The starting design was a nanobody (VHH) modelled against a UPF0033 domain-containing protein, where it covered a helical surface and an adjoining loop. All structures and binding effects described here were computed, not measured.

Target sequence: MADITVDTKGLACPMPIVKAKKALDGLQSGQTMEVLSTDKGSLNDFTAWVKQTKNEMVSYGEENGVYKFLVKKG

Starting nanobody: EVQLVESGGGLVQPGRSLTLSCAASGFTVSTFVMGWYRQAPGKQRELVAAIWRESPSYADSVKGRFTISRDNAKNSIYLQMNSLRPEDTALYYCAALDLYGSNPEYWGQGTQVTVSS

Co-folded model of the target and the binder:
Amino acid sequence: MADITVDTKGLACPMPIVKAKKALDGLQSGQTMEVLSTDKGSLNDFTAWVKQTKNEMVSYGEENGVYKFLVKKG
Amino acid sequence: EVQLVESGGGLVQPGRSLTLSCAASGFTVSTFVMGWYRQAPGKQRELVAAIWRESPSYADSVKGRFTISRDNAKNSIYLQMNSLRPEDTALYYCAALDLYGSNPEYWGQGTQVTVSS
């Protein structure tokens, strides 16, 4: 169970990552955030962003056009 | 020192156009998500437009009427507002979000846009 859920369904780039960044900045190290997105580029964008920011992509998936990312704050 | 300085606001009649400018110093606009937000009296601040890399995004209420752009040489962003309506009346803010670093989100002081007969 994630510590927070950030719903960005229906939003286009760059807003899913903007909302995720703002939410993640409010977390303590080790806490988790789940992000929901319907933007086609989200997998690439989130994967690159998480890699560059010292955070961990715990898991990710896609079902019926909804991407779900579980990110752990480093 | 980081600064965002908005300009170009004013009183205009419905159907007219305005261009807002935001000059940034203390950071490079191309490395941040740059955006325009607005807040009408008694309402929450809302996103109007944002630009990251070469990808703009717009609120549904302004799509087709407003255009965000970035000029890296002048370290500035702009908002071209066409077909202005009374409901576009608000204080417009420039904002910068550091996706990859630890800088706080930066905000300008705002420029007033009033659309009225």

Numbering is sequential along each chain, not by an antibody scheme. CDR3 supplied most of the interface: its L97 lay against target V18, K21 and K22, its L99 against target I17, K21 and W49, and its Y100 against target W49 and Q52. Backbone hydrogen bonds joined binder D98 and G101 to target K21, and binder L99 to target W49, while binder E105 formed a salt bridge with target K22. Binder V33, L47 and W52 rested on target V18, M15 and P14, respectively. Each nanobody mutant was compared with the template, the best design up to that point.

## Mutant 1

Binding was evaluated for S57D/L97V/D98W/G101D, which was predicted to hurt it. In the template, binder S57 grazed target A12 to M15, and the other three positions all engaged target K21. The mutant could not be placed reliably, so its contacts offered no explanation.

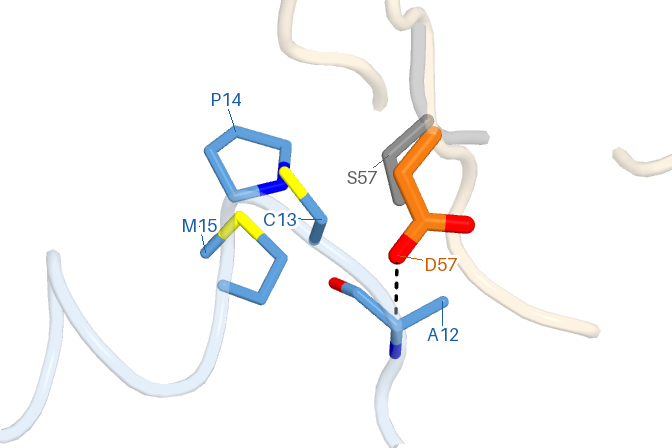
S57D beside target A12, C13, P14 and M15, with the old side chain in gray, the new one in orange and target residues in blue. These views use one predicted model apiece and draw its polar contacts as dashes; a bond that most other predictions lack is treated as absent in the text.

## Mutant 2

Once L97K/L99Y was introduced, the nanobody became a weaker binder in the prediction. Both leucines had lain against the target helix bearing K21, and no dependable pose emerged without them. Lysine may have been repelled by target K21 and K22, or tyrosine may have been too large for the space by target I17 and W49.

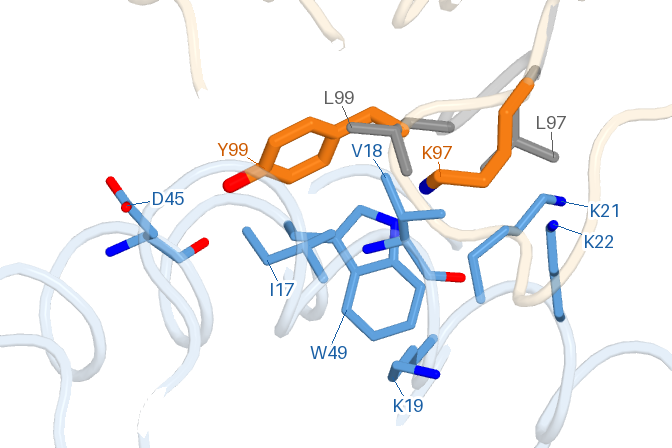
L97K and L99Y overlaid on the template pose, near target I17, V18, K21, K22 and W49.

## Mutant 3

As a result of S55G/L97F/L99G/Y100E, predicted affinity was lost. The binding mode was uncertain, but glycine removed the side chain at binder position 99 and glutamate replaced the ring at 100. Both plausibly cost nonpolar contact with target W49, although neither was tested alone.

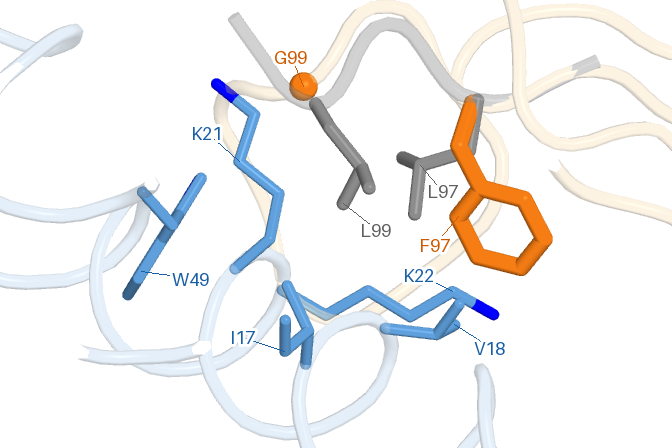
L99G and L97F overlaid on the template pose, near target I17, V18, K21, K22 and W49.

## Mutant 4

The binder bearing S55F/L97V/Y100R/E105Y was predicted to engage the target less tightly than the template did. No reliable pose was obtained. Tyrosine at binder position 105 could not keep the salt bridge to target K22, and arginine at 100 may have been a poor replacement for the ring against target W49.

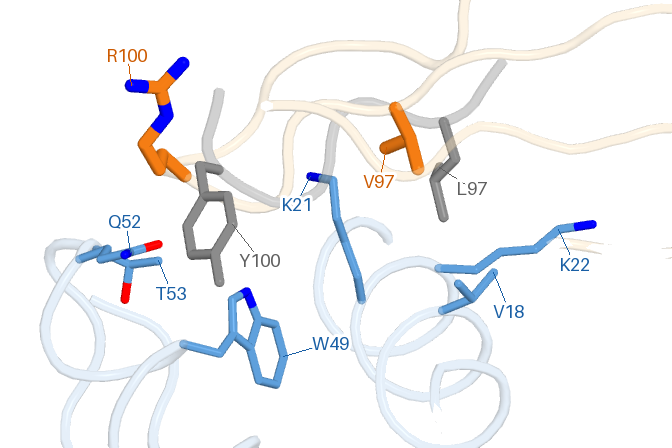
L97V and Y100R with target V18, K21, K22, W49, Q52 and T53.

## Mutant 5

The predicted interface for L97M/G101V was about as good as that of the template, which was retained. Methionine, flexible and nonpolar, covered target V18, K21 and K22 as leucine had. Binder V101 kept the backbone hydrogen bond to target K21, and binder A50 gained contact with target P14.

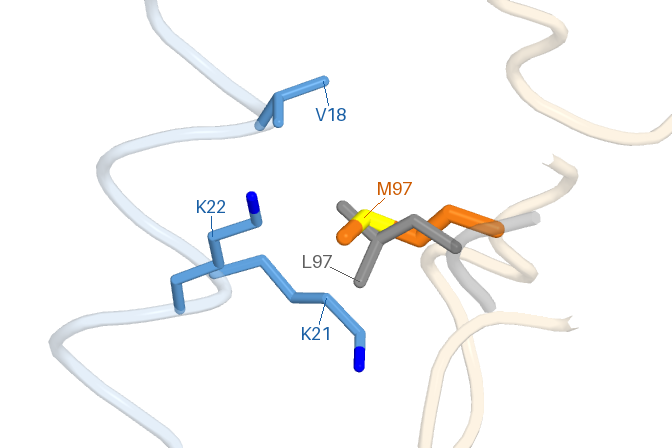
L97M with target V18, K21 and K22.

## Mutant 6

Binding was evaluated for T31S/L97E/D98N/G101K, and the prediction was unfavorable. Binder T31 had made no consistent contact, whereas the other substitutions all altered charge around target K21. That rearrangement may have been responsible, but the pose was too uncertain to tell.

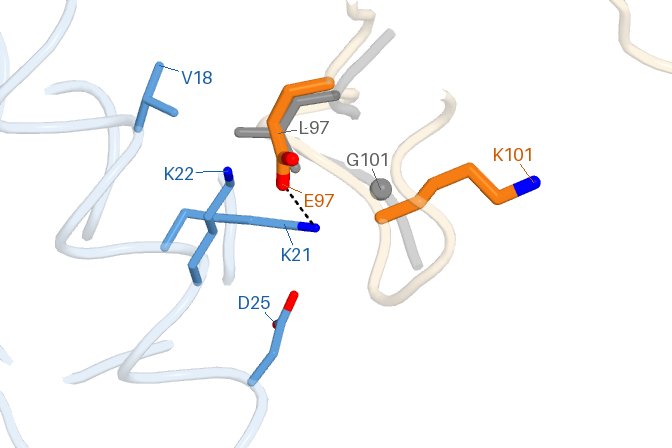
L97E and G101K with target V18, K21, K22 and D25.

## Mutant 7

Once S57R/L99Y was introduced, modelled binding became weaker. As with the earlier mutant containing L99Y, no clear pose emerged. This was consistent with leucine fitting better against target I17, K21 and W49, although a bulky arginine beside the target loop could also have contributed.

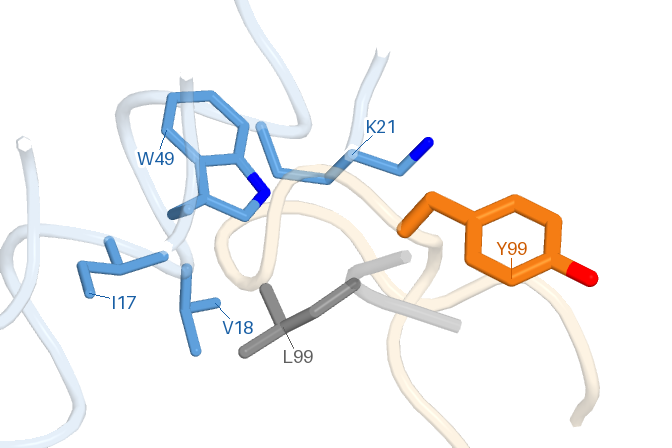
L99Y overlaid on the template pose, near target I17, V18, K21 and W49.

## Mutant 8

As a result of P56I/L97D, predicted affinity was neither clearly gained nor lost, and the template stayed. The short, charged D97 of the binder only skimmed target V18, K21 and K22, while I56, like proline, grazed target C13. New packing of binder V33 and A50 on target P14, and of binder S55 on target C13, may have offset the loss of the leucine.

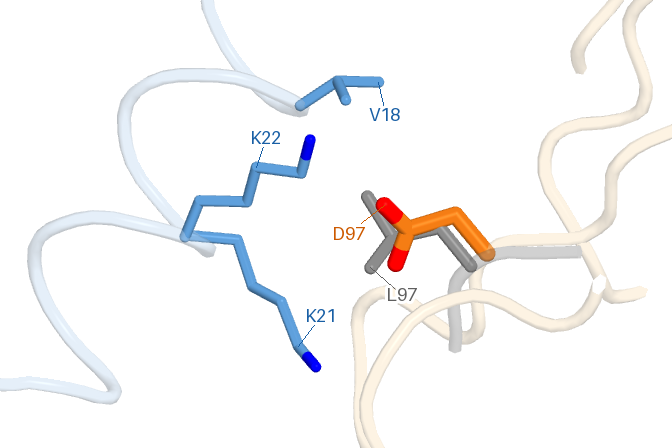
L97D with target V18, K21 and K22.

## Mutant 9

The binder bearing D98R/E105V was predicted to hold the target less tightly than the template did. Its position on the target was unresolved. Removing two acidic residues, including the partner of target K22, and adding an arginine probably made CDR3 less suited to this lysine-rich helix.

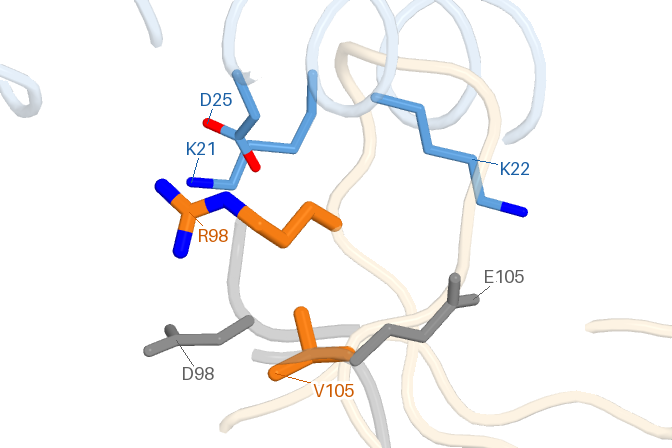
D98R and E105V overlaid on the template pose, near target K21, K22 and D25.

## Mutant 10

The predicted interface for P56A/S57A was far better than that of the template, and this mutant replaced it. Binder A57 settled against target A12, which serine had only brushed, while A56 lightly touched target C13 and P14. Binder V33 and A50 gained packing on target P14, and binder S55 on target C13. Those three gains had also appeared in mutant 8, so the advantage may have come from combining them with an intact L97 and a small nonpolar residue at binder position 57.

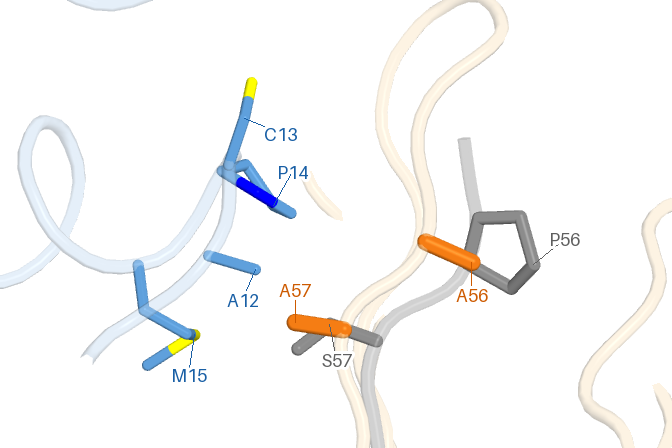
P56A and S57A with target A12, C13, P14 and M15.

## Mutant 11

Binding was evaluated for V33Y/A50T/L97Q/G101S, which was predicted to hurt it severely. Binder V33 and A50 had both rested on target P14, where larger side chains may have caused crowding, and glutamine made binder position 97 more polar. Without a trustworthy pose, the cause remained open.

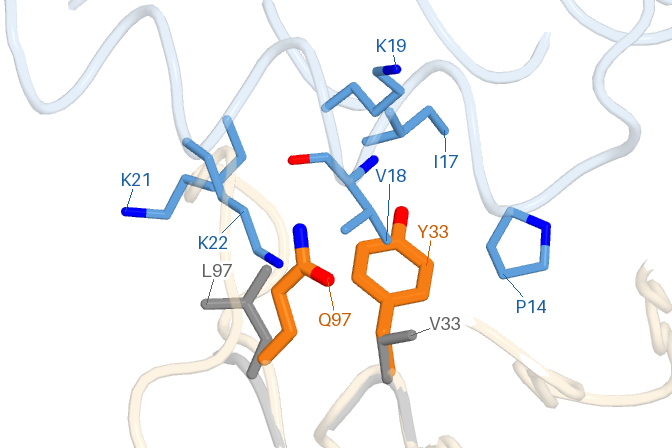
V33Y and L97Q overlaid on the template pose, near target P14, I17, V18, K21 and K22.

## Mutant 12

Once A57W/L97F was introduced, the nanobody became a far weaker binder in the prediction. Binder W57 lay on target M15 instead of A12, while binder F97 contacted target K21 as well as V18 and K22. The large indole may have disturbed the close fit of CDR2 to the target loop, but its effect was not separated from that of phenylalanine.

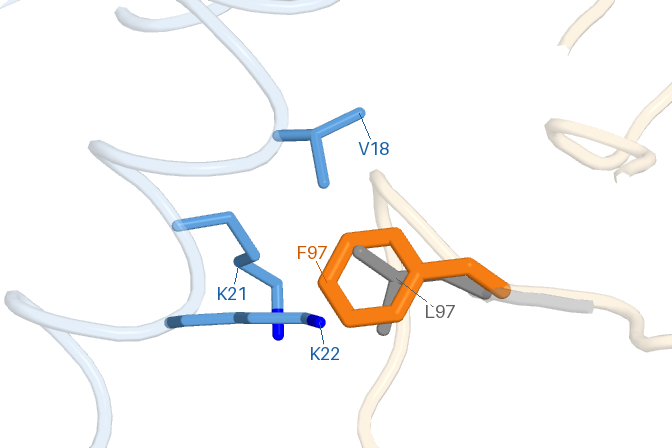
L97F with target V18, K21 and K22.

## Mutant 13

As a result of Y100H/G101T, predicted affinity was gained, and this mutant became the template. Binder H100 kept the packing and hydrogen bond with target Q52 but gave up packing on target W49 and T53. Binder T101 preserved the backbone hydrogen bond to target K21. Elsewhere, binder W52 and R53 came to rest on target W49 and A48, respectively, which may have outweighed the losses.

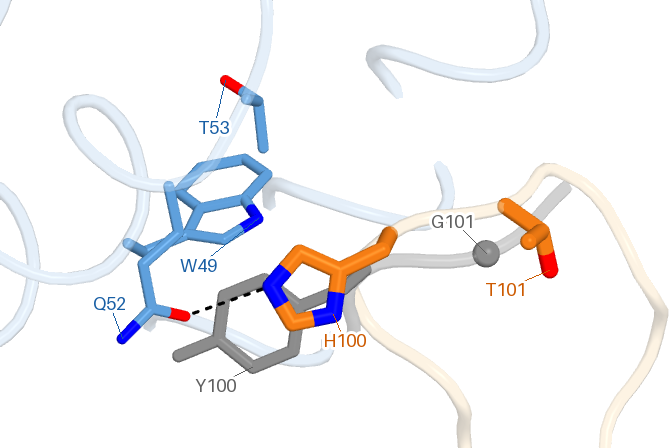
Y100H and G101T with target W49, Q52 and T53.

## Mutant 14

The binder bearing H100Y/S102P/N103H/P104G was predicted to engage the target more tightly than the template did, and was carried forward. The restored tyrosine lay against target W49 and Q52. Whereas binder N103 had only grazed target K21, H103 packed against target D25 and formed hydrogen bonds with it involving backbone atoms. Binder P102 and G104 made little contact but may have reshaped the loop to allow this. The gains apparently outweighed the loss of the two CDR2 contacts acquired in mutant 13 and of a hydrogen bond from binder S55 to target D45.

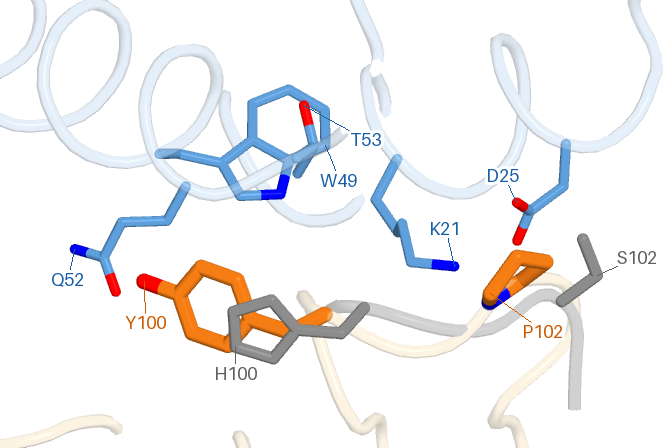
H100Y and S102P with target K21, D25, W49, Q52 and T53.

## Mutant 15

The predicted interface for W52Y/G104R was worse than that of the template. Binder W52 had spanned target P14, I17 and D45, whereas the smaller tyrosine covered only P14, and the salt bridge from binder R53 to target D45 disappeared. Binder R104 scarcely reached target K21, and added contact between binder L97 and target K22 apparently did not compensate.

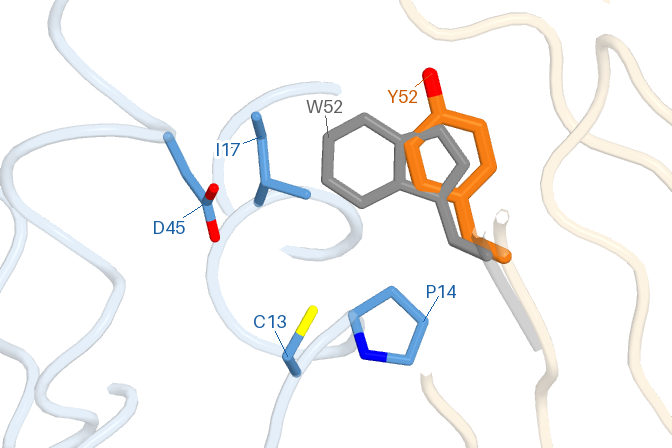
W52Y with target C13, P14, I17 and D45.

## Mutant 16

Binding was evaluated for L97E/H103G, which was predicted to weaken it greatly. Binder E97 formed a salt bridge with target K21, but lost packing on target V18 and sat near the like charge of target D25. Binder G103 kept just a backbone hydrogen bond to that aspartate. Repulsion and the loss of the histidine contacts may both have contributed.

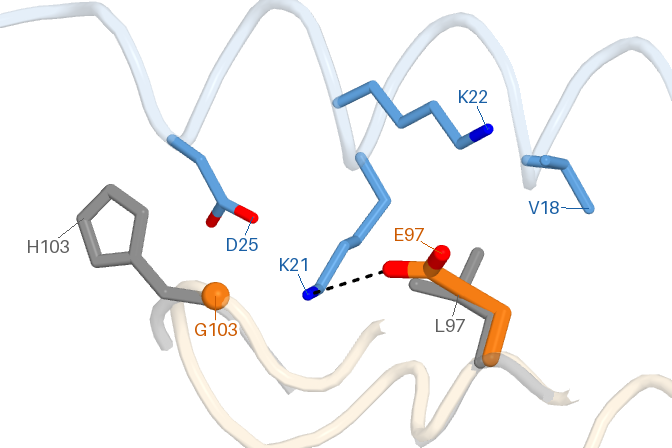
L97E and H103G with target V18, K21, K22 and D25.

## Design preferences

Mutant 14 was the best design overall and was predicted to bind far better than the start, from which it differed by P56A/S57A/G101T/S102P/N103H/P104G.

Final nanobody: EVQLVESGGGLVQPGRSLTLSCAASGFTVSTFVMGWYRQAPGKQRELVAAIWRESAAYADSVKGRFTISRDNAKNSIYLQMNSLRPEDTALYYCAALDLYTPHGEYWGQGTQVTVSS

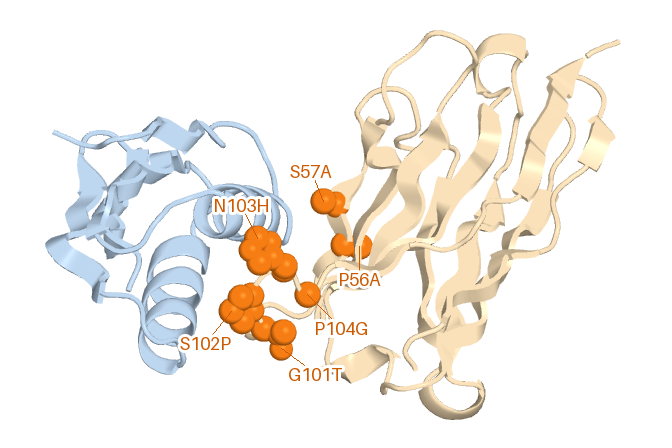
The final complex, with the target in pale blue, the binder in pale orange and side chains that differ from the start as orange spheres.

Because every mutant combined substitutions, preferences at single positions are inferences. Against the target stretch from A12 to M15, the predictions favored small binder residues, namely V33, A50, S55, A56 and A57, with framework L47 on target M15. They also favored the broad ring of binder W52 across target P14, I17 and D45, with binder R53 paired to that aspartate.

In CDR3, the favored arrangement placed leucines at 97 and 99 against target I17, V18 and K21, histidine at 103 against target D25, and glutamate at 105 opposite target K22. Backbone hydrogen bonds tied binder positions 99 and 101 to target W49 and K21. Binder position 97 tolerated methionine and, in one combination, aspartate, while both tyrosine and histidine at 100 appeared in improved mutants beside target Q52. The predictions disfavored combinations that put bulky residues at binder positions 33 or 57, shrank W52 or H103, replaced L99 with tyrosine or glycine, or removed the acidic partner of target K22.